Minibinder variants against a bacterial YHS domain-containing protein

The target was a bacterial YHS domain-containing protein, or possibly one domain of it, and the binder was a 64-residue helical minibinder. All structures and binding outcomes here came from computation, not from experiment.

Target sequence: MELRFYTENGVAIRGTDPVAYFQQSQPVPGKSEYTYEWMNATWQFASAENRDSFAKNPEKYAPQYGGFCAWAVSRGYTASTQPDAWKIVDGKLYLNYNRQVQKSWEKDIPGNITKANRNWPGVLNKG

Starting binder: SREEARRMFREYKKQGLTTGQALVKFDYFVDQLAEKHPELKEPIAENEEVLEELKEELREILNQ

Structure prediction before any mutation:
């Protein structure tokens, strides 16, 4: 059985609202009263409206590569992410380990996406 | 500097970093080294297999 999303204690992406990245262009902490269970993870949201939007179309808002560091996946492994290390490219959310790593990732976004797409989800079985 | 890499790996273990955290920190260090010292870009690219071996050694150190 394969873990597909980055979680801490079952909570995806450090409890950050994935819909808010698209709607507000910033990391917004989710609340424990607005949750949705999806892909064996608890997702938290800042509002019932955001939770309901996610529930209707989770793939639209869920981060690529399970919310693991996009740069790490491009290099063949998984690593945690921080909410403030994010970018939306062509309507898809990417997270990175921290803002320093985010800058390294941004040096070649198309190349890093191509590599990560090749490695994902196989990188989860390297264990 | 293989010995410097091993010292970094032991420090990462001492800090309690997960394998992924240690690997991404190592890759970032190498990336910054190449940026600050452009003469190292070609040797780093030519020794990618060695770097992969070092990262595998890091995995073993962290997973003792």
């Amino acid at each position: 059985m394969e873990l597909r999303f980055y979680t801490e204690n079952g909570v995806a992406i450090r409890g950050t609202d994935p819909v808010a990245y698209f709607q507000q262009s910033q990391p917004v902490p989710g609340k424990s009263e607005y949750t949705y269970e999806w892909m064996n993870a608890t997702w938290q949201f800042a509002s019932a409206e955001n939770r309901d939007s996610f529930a209707k179309n989770p793939e639209k808002y869920a981060p690529q590569y399970g919310g693991f560091c996009a740069w790490a996946v491009s290099r063949g492994y998984t690593a945690s992410t921080q909410p403030d290390a994010w970018k939306i490219v062509d309507g898809k959310l990417y997270l990175n380990y921290n803002r320093q790593v985010q800058k390294s990732w941004e040096k070649d976004i198309p190349g890093n996406i191509t590599k990560a797409n090749r490695n994902w989800p196989g990188v989860l079985n390297k264990g | 500097s293989r010995e410097e890499a091993r010292r970094m790996f032991r420090e990462y273990k001492k800090q309690g970093l997960t394998t992924g955290q240690a690997l991404v920190k190592f890759d970032y260090f190498v990336d910054q080294l190449a940026e600050k010292h452009p003469e190292l870009k070609e040797p780093i690219a030519e020794n990618e297999e060695v770097l992969e071996e070092l990262k595998e050694e890091l995995r073993e150190i962290l997973n003792q």

The target site combined aromatic and nonpolar residues (W71, Y77, A79, Y97, V101) with polar Q100 and S104 and positively charged R75 and K107. The binder met it mainly through helix 2. Each variant was made from, and compared with, the best design so far, called the reference. Replacements are always in the binder.

1. D27N with D31S sharply decreased predicted affinity. Binder D27 had formed a salt bridge with target R75, hydrogen-bonded to Y77 and rested against W71. Binder D31 had paired with target K107 and hydrogen-bonded to S104. Neutral side chains cannot form salt bridges, which may explain why the variant had no reliable pose.

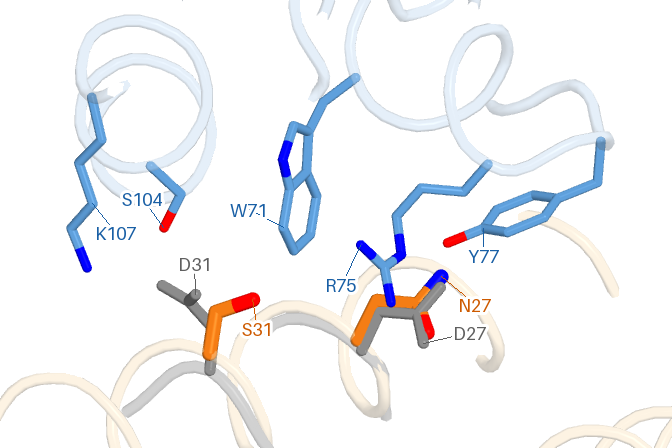
D27N and D31S laid onto the reference pose near target W71, R75, Y77, S104 and K107, with old side chains gray, new ones orange and target residues blue. Dashes in these pictures mark polar contacts in a single prediction; a bond that most other predictions lack is treated as absent in the text.

2. With L23N and Y28H, the modelled interface deteriorated greatly. Binder L23 had lain against target Y77, also hydrogen-bonding to it through the backbone, while binder Y28 covered target Q100 and V101. Both new side chains were more polar, so lost hydrophobic packing was a plausible reason that no dependable placement emerged.

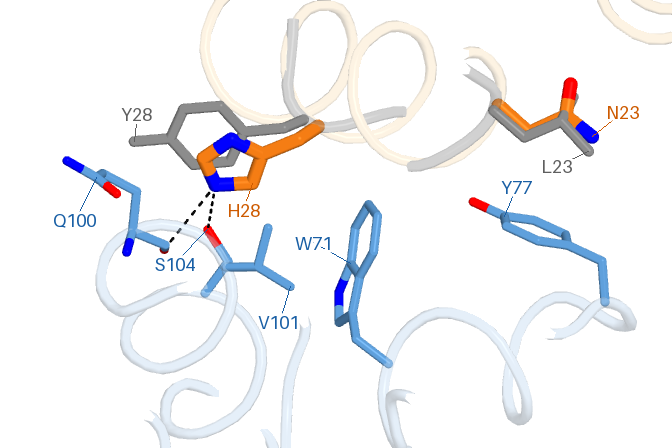
L23N and Y28H with target W71, Y77, Q100, V101 and S104.

3. R10Y plus K25E increased predicted affinity, and this variant became the reference. Binder K25 had only grazed target Y97, whereas E25 packed against it and made a hydrogen bond, as suits a carboxylate beside a tyrosine hydroxyl. Position 10, in helix 1, had no lasting target contact before or after. The new bond was the visible explanation, although Y10 may also have contributed.

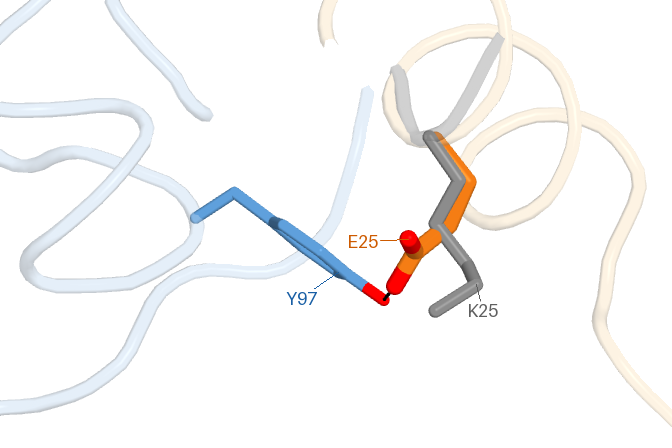
K25E beside target Y97.

4. V24S and E35R brought a large decrease in predicted affinity. Binder V24 had nestled among target W71, Y77, A79, Y97 and V101, surroundings poorly suited to a small polar serine. Binder E35 had paired with target K107, which arginine would be expected to repel. Either change could explain the lack of a trustworthy pose.

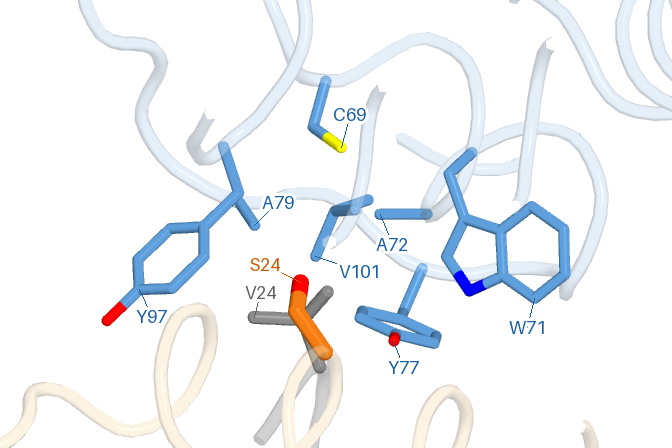
V24S among target C69, W71, A72, Y77, A79, Y97 and V101.

5. After E25M and D27V, the modelled interface deteriorated severely. The binder could not be placed with confidence, probably because these nonpolar side chains could replace neither E25's hydrogen bond to target Y97 nor D27's polar links to target R75 and Y77.

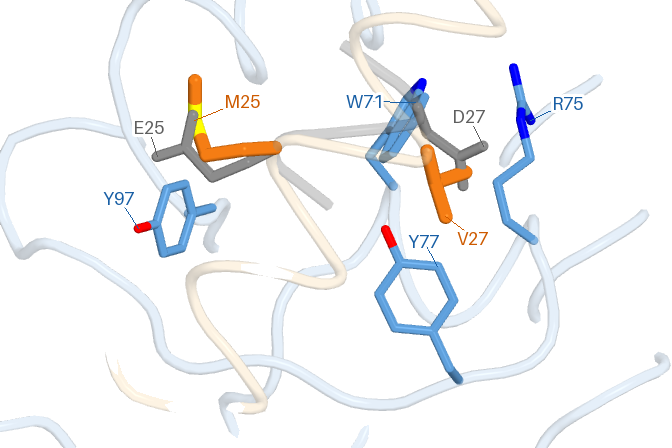
E25M and D27V with target W71, R75, Y77 and Y97.

6. Pairing D27N with E35Q decreased predicted affinity steeply. The amides kept roughly the shapes of the acids but lacked the charge that had paired them with target R75 and K107. No convincing pose remained, suggesting that shape and hydrogen bonding were not enough at one or both positions.

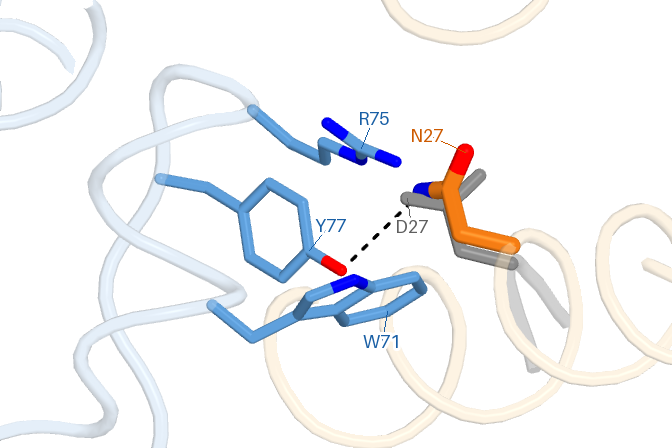
D27N near target W71, R75 and Y77.

7. Predicted affinity decreased with Q21H and E25L. Binder H21 kept glutamine's packing on target Y97 and added a hydrogen bond, but L25 lost glutamate's bond and only brushed that tyrosine. Bonding to Y97 from position 21 apparently did not make up for what position 25 gave up.

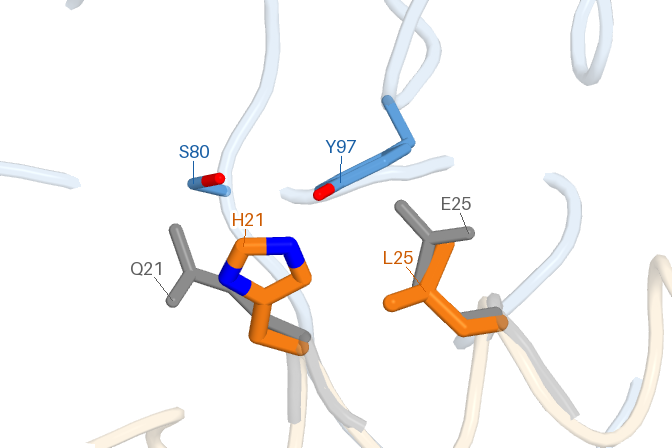
Q21H and E25L near target S80 and Y97.

8. L23A together with Y28R made the modelled interface deteriorate badly, leaving no credible pose. Alanine offered little surface to target Y77, and arginine put a flexible, charged chain where a ring had covered target Q100 and V101. As in variant 2, poorer packing was a likely cause.

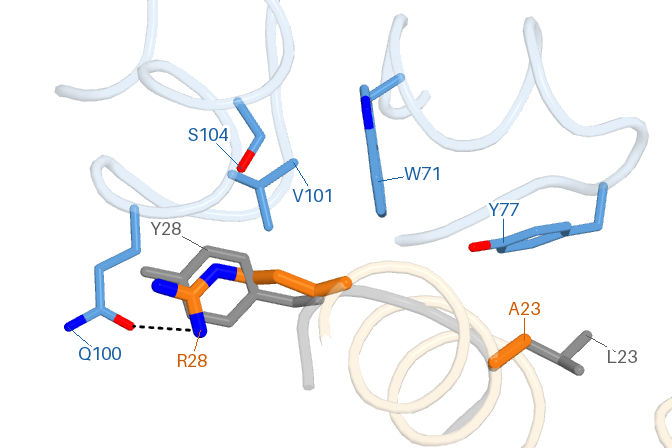
L23A and Y28R with target W71, Y77, Q100, V101 and S104.

9. K36N and E49D increased predicted affinity, and both were carried into the new reference. Neither position, in helices 2 and 3 respectively, held a steady target contact before or after, so the contacts did not explain the gain.

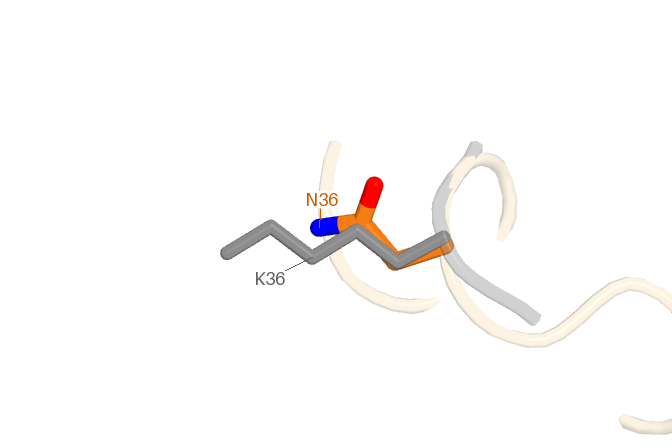
K36N, with no target residue close enough to draw.

10. The combination of L23E and D27E produced a major decrease in predicted affinity. E27 kept the negative charge, but its extra methylene may have upset the fit to target R75 and Y77. E23 meanwhile put a charge where leucine had packed on Y77. With no reliable pose, the two effects could not be separated.

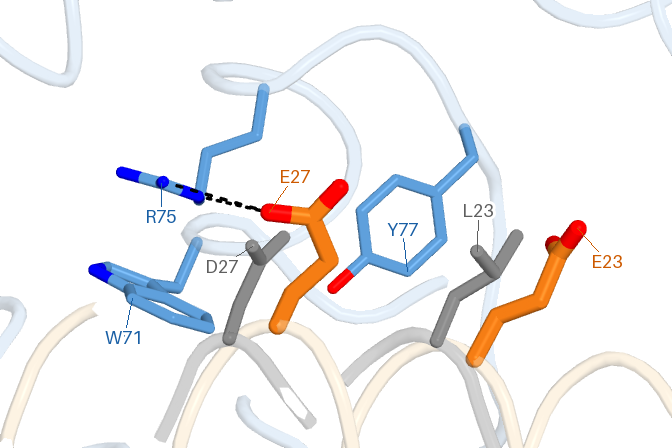
L23E and D27E near target W71, R75 and Y77.

11. With V24I and D31L, the modelled interface deteriorated substantially. Binder I24 still sat among target W71, Y77, Y97 and V101 and reached C69, but lost the A79 contact and the backbone hydrogen bond to Y77. Binder L31 gave up the bonds to target S104 and K107 and scarcely met W71 or S104. Packing of binder E25 on Y97 and Y28 on V101 also disappeared, suggesting that added bulk, lost charge or both had shifted the helix.

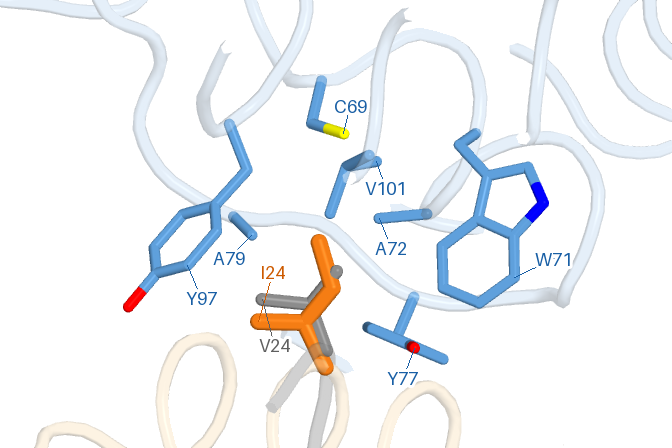
V24I among target C69, W71, A72, Y77, A79, Y97 and V101.

12. T19V plus L51I increased predicted affinity, making this variant the reference. Position 19 in helix 2 and position 51 in helix 3 had no persistent target contact in either design. An effect on the binder's own packing was possible, but the contacts offered no explanation.

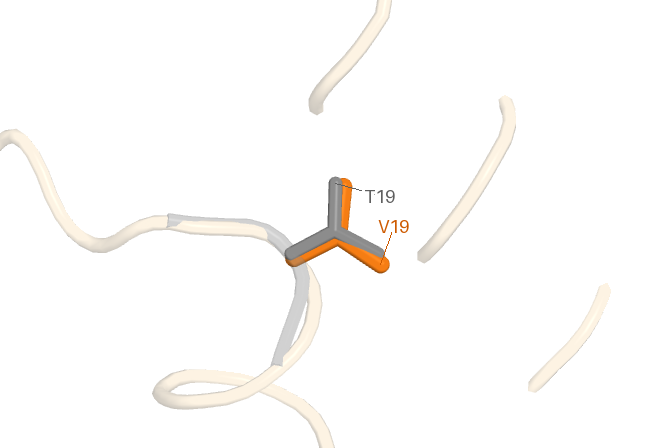
T19V, with no target residue within drawing range.

13. Predicted affinity decreased drastically with E25R and D27S. Arginine replaced the carboxylate that had bonded to target Y97, and serine could not form a salt bridge with target R75. Losing these acids, while adding positive charge near a basic site, may explain why the binder found no well-defined position.

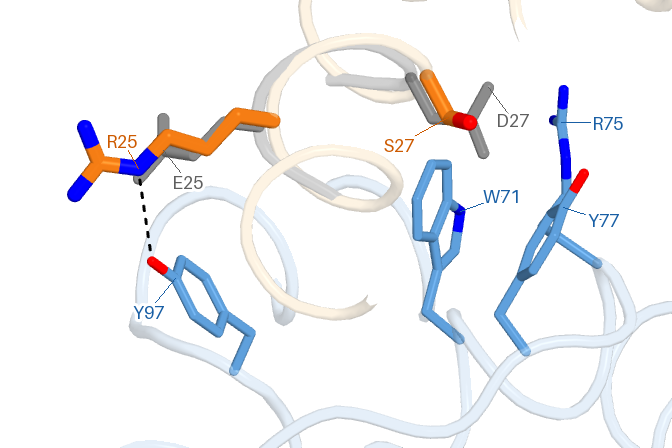
E25R and D27S with target W71, R75, Y77 and Y97.

14. L58V with L62I decreased predicted affinity. Neither helix 3 position engaged the target consistently, before or after, so contacts did not account for the result. Beta-branched residues generally suit helices less well than leucine, but variant 12 had tolerated such a swap at position 51.

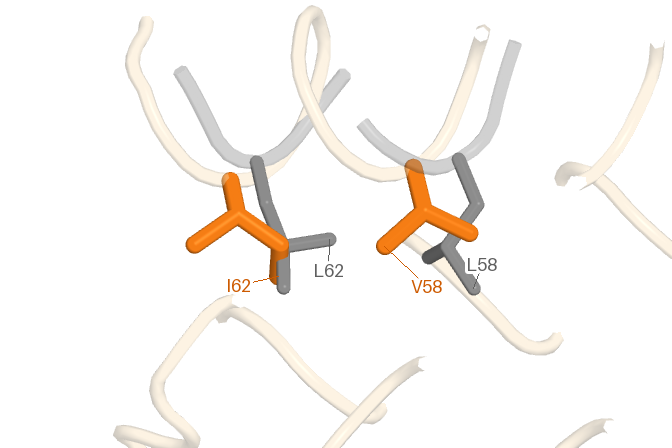
L58V and L62I, with no target residue near enough to show.

15. G20T and D27T caused the modelled interface to deteriorate greatly, and the pose became uncertain. Binder G20 had skimmed target Y77, T78 and A79, where a side chain might cause crowding. T27 also lacked the charge to pair with target R75, so glycine's own importance remained unresolved.

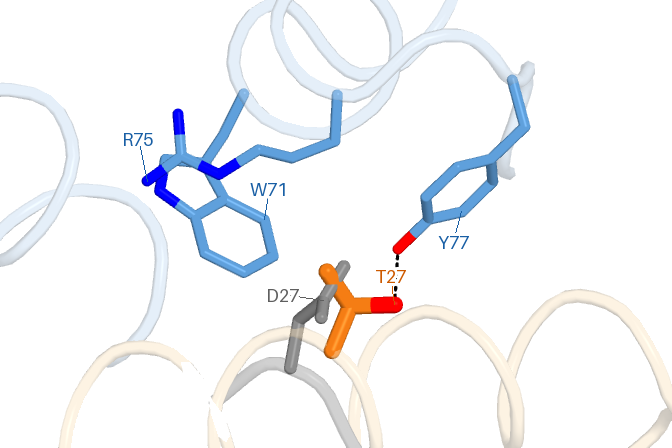
D27T near target W71, R75 and Y77.

16. E25D and Y28H led to a large decrease in predicted affinity. The shorter binder D25 hardly reached target Y97. Binder H28 kept the contacts with target Q100 and V101, added W71 and hydrogen-bonded to S104, as did binder Q32. However, binder D31 switched its salt bridge from K107 to R75, and V24 lost both its packing and its backbone bond to Y77. The helix seemed to have shifted, with the new contacts failing to repay the losses.

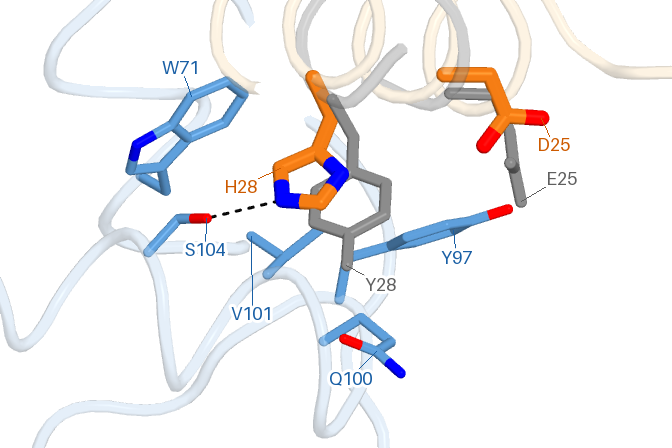
E25D and Y28H with target W71, Y97, Q100, V101 and S104.

The best design overall was variant 12, carrying R10Y, T19V, K25E, K36N, E49D and L51I. Its predicted affinity was far higher than the starting binder's, and its interface was modelled with confidence. It kept the original contacts and added those of E25 with target Y97.

Final binder: SREEARRMFYEYKKQGLTVGQALVEFDYFVDQLAENHPELKEPIAENEDVIEELKEELREILNQ

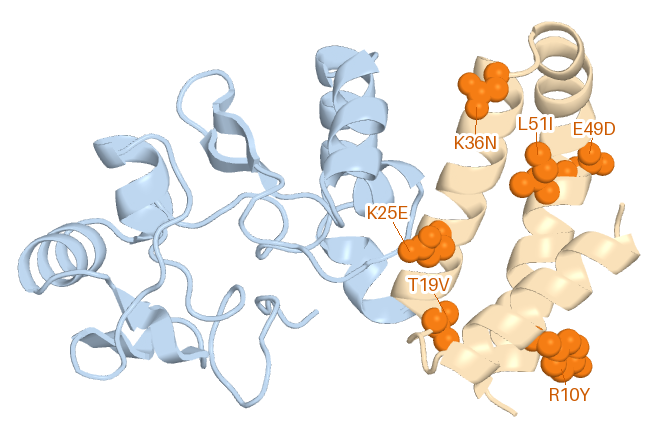
The final complex, with the target pale blue, the binder pale orange and side chains that differ from the start as orange spheres.

Because replacements always came in pairs, the preferences of individual positions were inferences. The predictions favored a binder helix with a compact nonpolar centre: V24 among target W71, Y77, A79, Y97 and V101, flanked by L23 on target Y77 and the Y28 ring on target Q100 and V101. Around it they favored acids, with binder D27 facing target R75 and Y77, D31 facing S104 and K107, and E35 facing K107. At position 25 they favored glutamate, long enough to bond to target Y97 alongside binder Q21.

The changes to avoid, by these predictions, were neutralizing or reversing those charges, altering the length of D27 or E25, resizing V24, and putting smaller or more polar residues at 23 and 28. Every variant that replaced D27 fared far worse, and extra hydrogen bonds did not rescue variants that lost established contacts.